User: Which surface does this nanobody cover on its target, the putative LytTR family DNA-binding protein from Flavihumibacter petaseus?

Target: MENETIMQIDQIWVRKRGSLIPVPVMAIQYISVVNQHCMIHAGEFTLQVRYNLGTLQEWLPNDVFFRVHRKYVVNAKFVTTLRRNSVNIGEMQFPLSRANRRRLFEVLSQNRIGRRRRKASKPGLGA

Starting nanobody: QVQLVESGGGVVQPGRSLRLSCAASGSTSGIILMGWYRQAPGKQRELVASILTRNGNTNYADSVKGRFTISRDNSKNTMYLQMNSLKPEDTAVYYCYAWGSSSGIYSSDSVGFYWGQGTQVTVSS

Folding the sequences together gives this model.
Amino acid sequence: MENETIMQIDQIWVRKRGSLIPVPVMAIQYISVVNQHCMIHAGEFTLQVRYNLGTLQEWLPNDVFFRVHRKYVVNAKFVTTLRRNSVNIGEMQFPLSRANRRRLFEVLSQNRIGRRRRKASKPGLGA
Amino acid sequence: QVQLVESGGGVVQPGRSLRLSCAASGSTSGIILMGWYRQAPGKQRELVASILTRNGNTNYADSVKGRFTISRDNSKNTMYLQMNSLKPEDTAVYYCYAWGSSSGIYSSDSVGFYWGQGTQVTVSS
Repeated sequence: MENETIMQIDQIWVRKRGSLIPVPVMAIQYISVVNQHCMIHAGEFTLQVRYNLGTLQEWLPNDVFFRVHRKYVVNAKFVTTLRRNSVNIGEMQFPLSRANRRRLFEVLSQNRIGRRRRKASKPGLGA
Repeated sequence: QVQLVESGGGVVQPGRSLRLSCAASGSTSGIILMGWYRQAPGKQRELVASILTRNGNTNYADSVKGRFTISRDNSKNTMYLQMNSLKPEDTAVYYCYAWGSSSGIYSSDSVGFYWGQGTQVTVSS
């Protein structure tokens, strides 16, 4: 009954001036809402799409793209720094609520593979 | 105007390694993303790995994470896929791709995919 492949897409199609432009999902670093328009940011390209942010988020892998703010969805695979109230993709900084931080932290921690867990020797609480 | 040529495929035993290369030529200054797809017989094509050309950000399919490494030599316009710990399920035709503008002008009218011809990787005893 597992159908995880149904939720996986590798590109989206953006309509512009009568053309359909394929945008690889992996090129999308983040999605923003600016002046009521939903904008996809892929490398140096910013593309306006006709879908609202919620609809786009439903089509994108939900273990990769995370809503960090009412106006921003970020691709966790490109996150470079997770801070208390913000998240970075390189030098781009995004506001991050506490509710959204926990989910993003869990994903980043699970996929941080270089190091397993140093939990084998659990110290006390403090320092 | 962008041409991609893969090389490095072959037949190897499980647990071994291969390195694929993808040489880009033509008007390559507008390429933003490069990467690899693969397709096994009777299966849907699968994104394997990608790399942004300007900042080196990478992405991997979960099935290859920790085993495959994508890299790029900007001076040679060549992208590599180092494939370690190969498994029979990695058997597929591997296609390099690029996404961006062939004219060096970044606009939605000039942006698109460019594909290589593919190189076969077969992992079997």

Advisor: It covers a largely nonpolar patch formed by the target's strand residues P22, V23, P24, A42 and F45 and helix residues M26, A27 and F78, with D10, R17, E44 and K77 adding charge. Numbering is sequential along each chain, with no antibody scheme. Every verdict on binding comes from assessing a modelled interface, so structures and outcomes are computed, not measured.

User: What does swapping the binder's F to I at position 113, in CDR3, do?

Advisor: Predicted affinity holds about level, so the starting design remains the running best. The ring lies against the target's P22 and P24, whereas isoleucine reaches only P22 in a shifted pose. A smaller hydrophobic side chain seems adequate here.

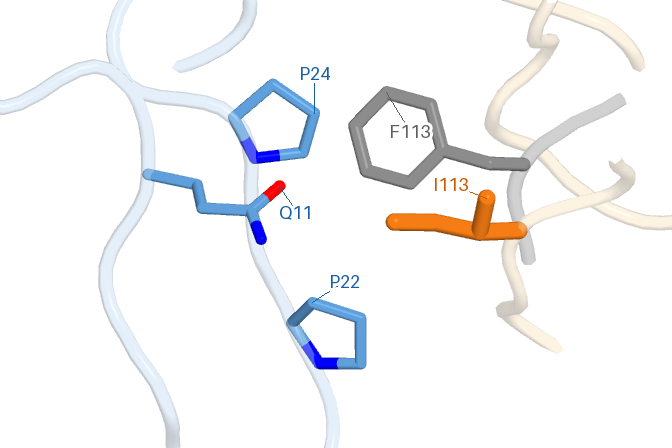
F to I at position 113 near target Q11, P22 and P24, with the old side chain gray, the new orange and target residues blue. Here and below, any dashes link polar atoms that lie close in one sampled model; the text follows the consensus of the predictions, so the two can differ.

User: And W to F at position 99, also in CDR3?

Advisor: Computed binding goes down sharply, and the swap is dropped. Tryptophan hydrogen-bonds to the target's P22 backbone and nestles against V23, P24, A42 and F45. Phenylalanine yields no reliable docking arrangement, plausibly because it is smaller and lacks the indole NH donor.

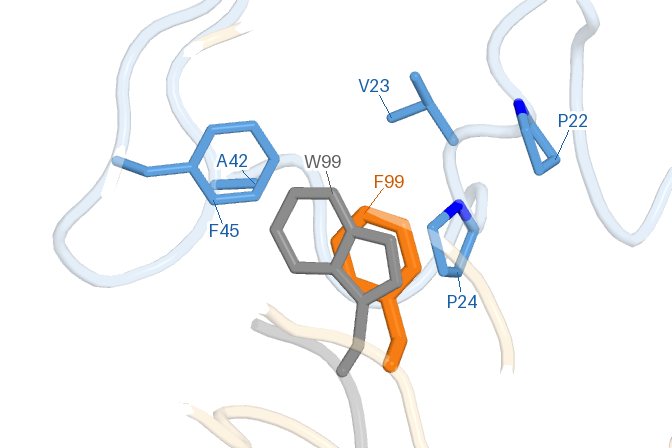
W to F at position 99, with target P22, V23, P24, A42 and F45.

User: How about L to Y at position 52, in CDR2?

Advisor: This design outperforms the start in silico and becomes the running best. Tyrosine keeps leucine's contacts with the target's Q29 and F78 and adds a hydrogen bond to Q29. A ring tipped with a hydroxyl probably suits this mixed polar and aromatic spot.

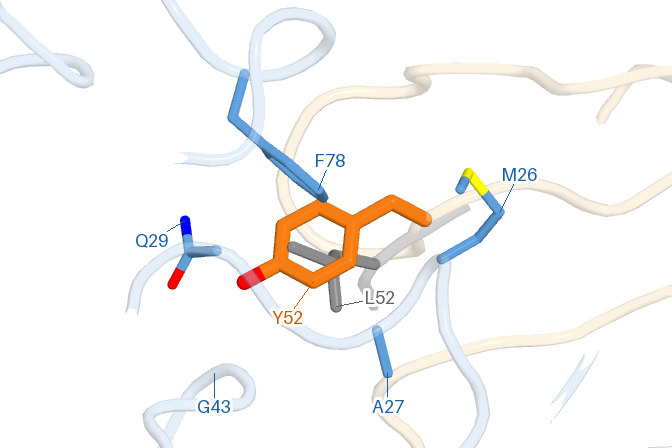
L to Y at position 52, with target M26, A27, Q29, G43 and F78.

User: What about Y to L at position 52 together with S to T at position 107, in CDR3?

Advisor: The pair is predicted to weaken binding and is set aside. Leucine retains the target's F78 but loses Q29, while either residue at 107 only grazes F45. Given the previous design, losing tyrosine is the likelier cause.

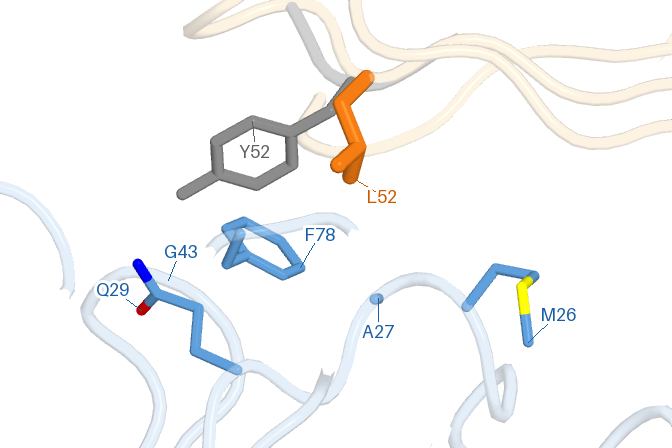
Y to L at position 52, with target M26, A27, Q29, G43 and F78.

User: What follows from N to E at position 55 plus N to T at position 59, both in CDR2?

Advisor: Predicted affinity decreases greatly, so neither is kept. Binder residue 55 goes from brushing the target's F78 to brushing Q29, and T59 adds K77 to the existing M26 contact. Elsewhere, binder I32 and L47 lose contacts. These modest changes explain little, and neither swap can be singled out.

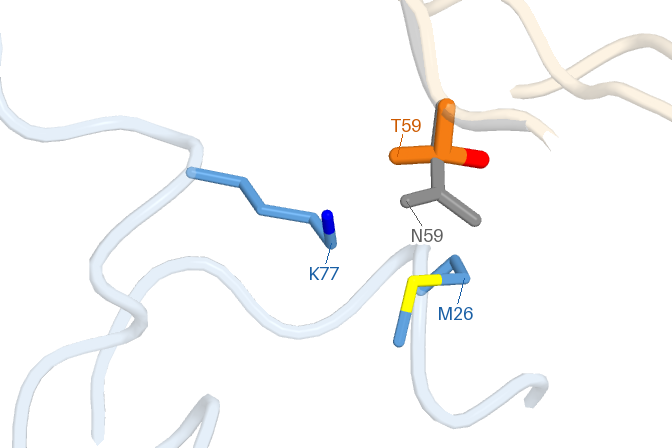
N to T at position 59 beside target M26 and K77, with the old binder overlaid on the new pose.

User: And I to T at position 32, in CDR1?

Advisor: The design underperforms badly in silico and is discarded. Isoleucine rests on the target's G43, which threonine hardly reaches, and contacts with D10 and Q11 disappear elsewhere. Glycine leaves room that a short, polar side chain probably fills poorly.

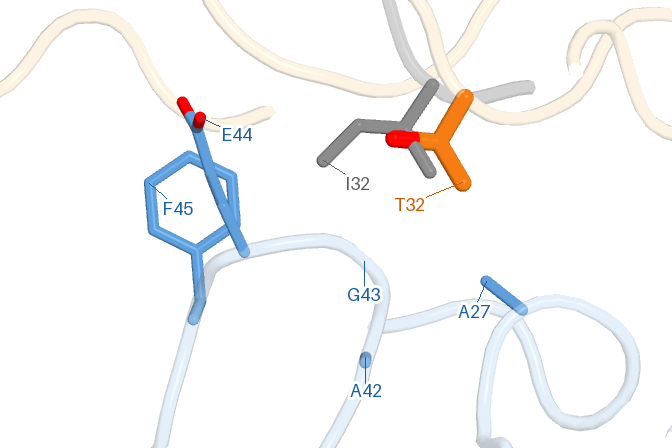
I to T at position 32, with target A27, A42, G43, E44 and F45.

User: How does N to E at position 57, in CDR2, fare?

Advisor: Computed binding goes down, and N57 stays. Asparagine hydrogen-bonds to the backbone of the target's K77, while glutamate lies against that lysine and forms a salt bridge. An exposed charge pair may not repay the lost bond, though the contacts alone don't settle it.

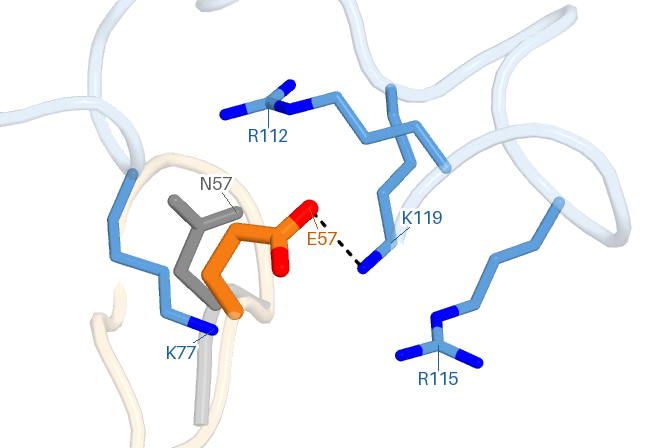
N to E at position 57 with target K77, R112, R115 and K119, the old binder overlaid on the new pose.

User: What happens with V to P at position 111, in CDR3?

Advisor: Predicted affinity increases, making this the running best. Valine touches the target's F45, and proline touches both F45 and I21. The pose shifts, bringing binder Y52 against M26 and K77 with a hydrogen bond to the M26 backbone, while binder W99 and Y106 leave F45. Proline's nonpolar ring plausibly suits this hydrophobic pair, but the source of the gain is uncertain.

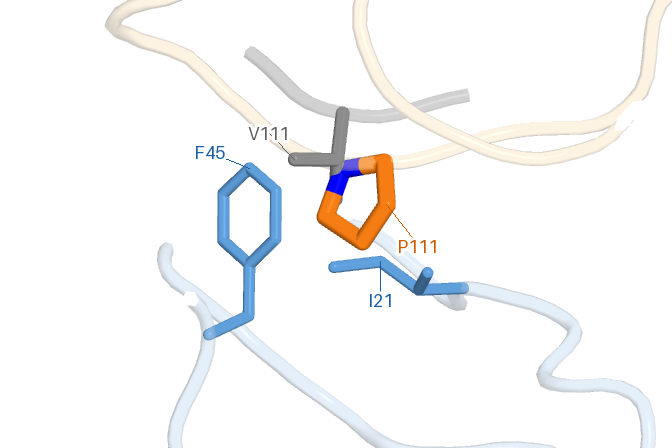
V to P at position 111, with target I21 and F45.

User: And W to M at position 99 with S to V at position 110, both in CDR3?

Advisor: Together they are predicted to weaken binding severely, and both are dropped. In a different pose, methionine sits against the target's A27, Q29, A42, G43 and F78, without tryptophan's hydrogen bond to P22. V110 loses serine's contact with I21. The swaps aren't separated, but the result fits an anchoring role for W99.

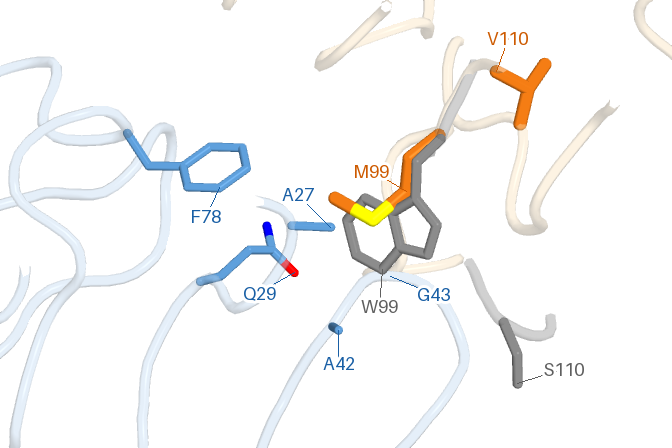
W to M at position 99 and S to V at position 110, with target A27, Q29, A42, G43 and F78 and the old binder overlaid on the new pose.

User: What about T to Y at position 58, in CDR2?

Advisor: It underperforms the running best in silico, so threonine remains. The backbone of T58 hydrogen-bonds to the target's K77, which Y58 only skims. The bulky ring may nudge that backbone out of place.

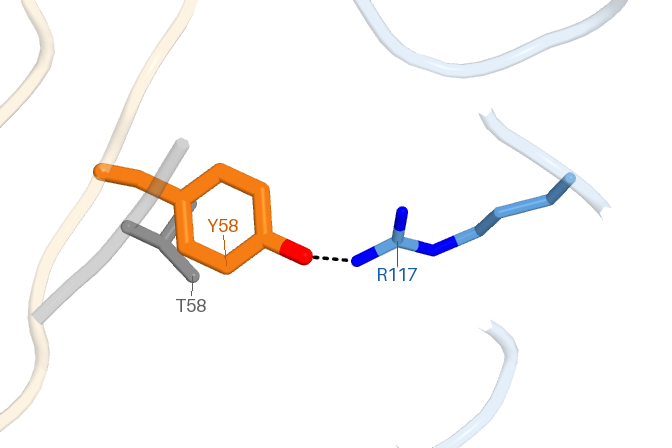
T to Y at position 58, with target R117.

User: And P to I at position 111?

Advisor: Computed binding is essentially unchanged, and proline stays. Isoleucine keeps the target's F45 but loses I21. As the pose shifts, binder Y52 leaves M26, while binder W99 and Y106 regain F45. These trades may cancel, suggesting that neither proline's rigidity nor its I21 contact is essential.

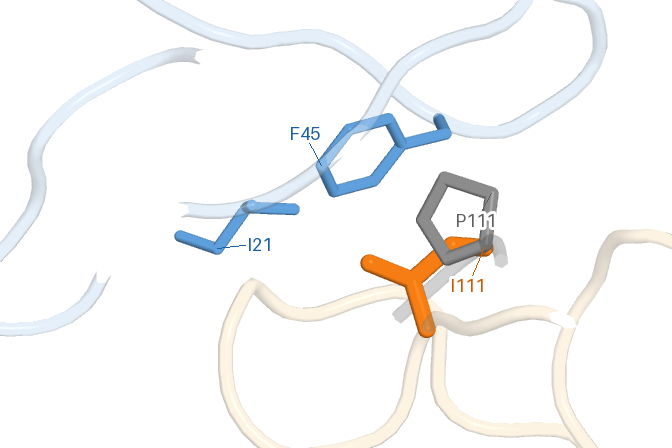
P to I at position 111, with target I21 and F45.

User: How does S to Y at position 101, in CDR3, turn out?

Advisor: Predicted affinity decreases steeply, and the swap is abandoned. Both residues touch the target's F45, but with tyrosine the pose shifts and binder I32 loses A42. Crowding is a possible cause, though the contacts don't establish it.

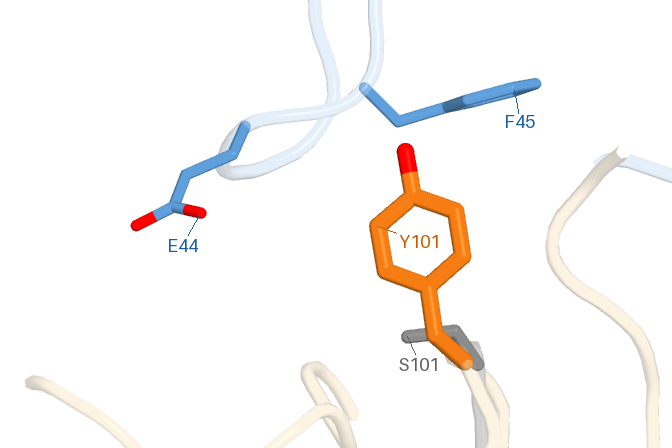
S to Y at position 101, with target E44 and F45.

User: What about I to F at position 32 combined with N to E at position 57?

Advisor: The pair is predicted to strengthen binding, and both enter the running best. Isoleucine touches the target's A42 and G43, whereas phenylalanine spans A27, Q29, G43 and F78. E57 trades asparagine's hydrogen bond for simple contact with K77. The broader coverage is a plausible benefit, especially as E57 alone lowered computed binding earlier, but this design doesn't isolate it.

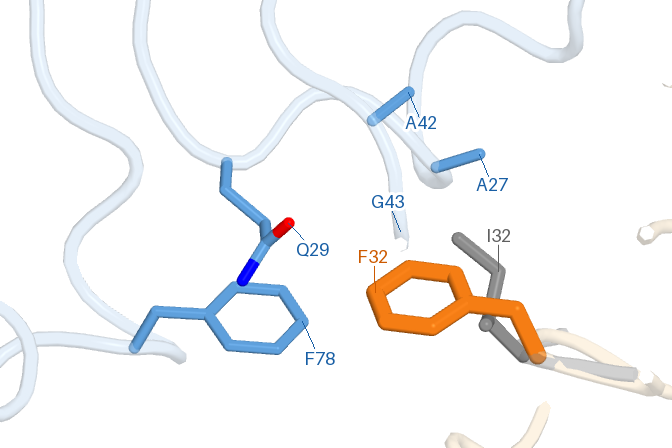
I to F at position 32, with target A27, Q29, A42, G43 and F78.

User: And F to T at position 32?

Advisor: Computed binding goes far down, so F32 stays. Threonine keeps only the target's G43, losing A27, Q29 and F78. Both threonine designs suggest that this position needs hydrophobic bulk.

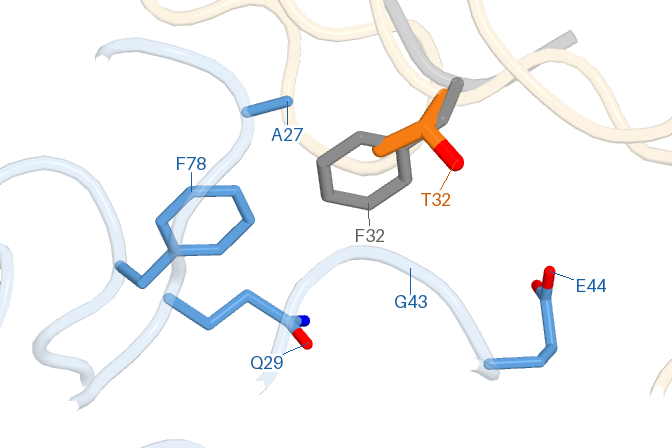
F to T at position 32, with target A27, Q29, G43, E44 and F78.

User: What does I to K at position 105, in CDR3, do?

Advisor: Predicted affinity hardly moves, and the running best stands. Neither side chain makes lasting contact with the target, which probably explains why the charge is tolerated.

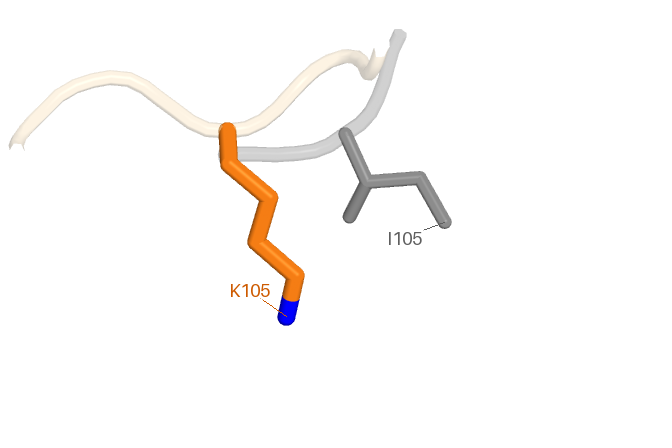
I to K at position 105, with the old binder overlaid on the new pose and no target residue near enough to draw.

User: And S to K at position 107?

Advisor: The design performs about equally in silico and isn't adopted. Neither residue consistently touches the target. Elsewhere, binder D109 gains a backbone hydrogen bond to K16 and binder R54 loses its salt bridge with E44, with no evident net effect.

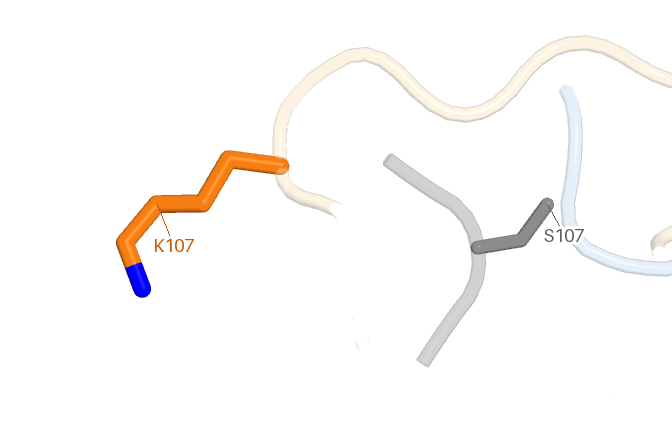
S to K at position 107, with the old binder overlaid on the new pose and no target residue within drawing range.

User: What about Y to F at position 52 with E to N at position 57?

Advisor: Predicted affinity decreases, and neither swap is retained. Tyrosine hydrogen-bonds to the target's N75 and M26 backbone, whereas phenylalanine makes neither bond and leans on A27 and F78. N57 recovers its bond to the K77 backbone, but binder F32 moves from A27, Q29 and F78 to E44 and F45. The missing hydroxyl is a reasonable suspect, though both swaps could contribute.

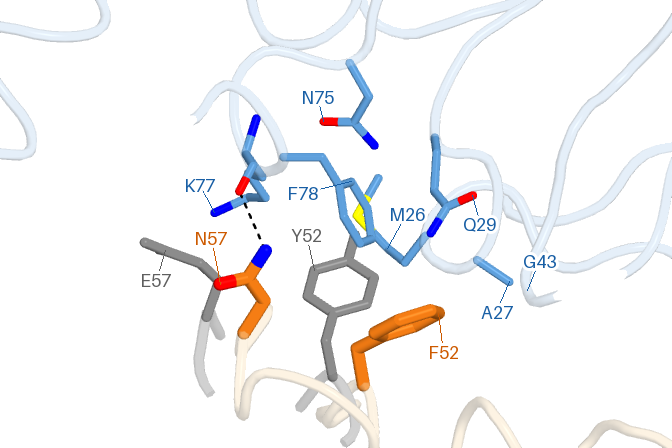
Y to F at position 52 and E to N at position 57, with target M26, A27, Q29, G43, N75, K77 and F78.

User: Which design is best overall, and what does this target want?

Advisor: The best carries F32, Y52, E57 and P111, and it far outperforms the start in silico, with a confidently modelled interface.

Final nanobody: QVQLVESGGGVVQPGRSLRLSCAASGSTSGIFLMGWYRQAPGKQRELVASIYTRNGETNYADSVKGRFTISRDNSKNTMYLQMNSLKPEDTAVYYCYAWGSSSGIYSSDSPGFYWGQGTQVTVSS

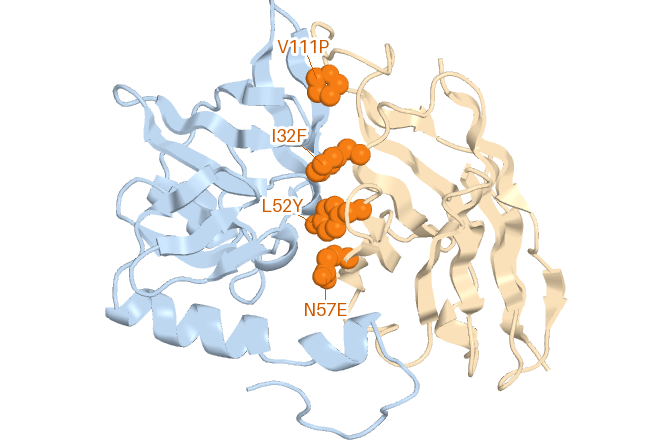
The whole final complex, with the target pale blue, the binder pale orange and side chains that differ from the start as orange spheres.

The predictions favor tryptophan at binder position 99, hydrogen-bonded to the target's P22 backbone and covering V23 and P24. They favor hydrophobic bulk at 32, with phenylalanine reaching from G43 to F78, and tyrosine at 52, combining a ring against F78 with hydrogen bonding. Proline or isoleucine suits 111 beside F45. Position 113 accepts phenylalanine or isoleucine, 105 and 107 tolerate lysine, and E57 is supported only alongside F32.

They argue against replacing W99, placing threonine at 32, putting tyrosine at 58 or 101, and combining E55 with T59.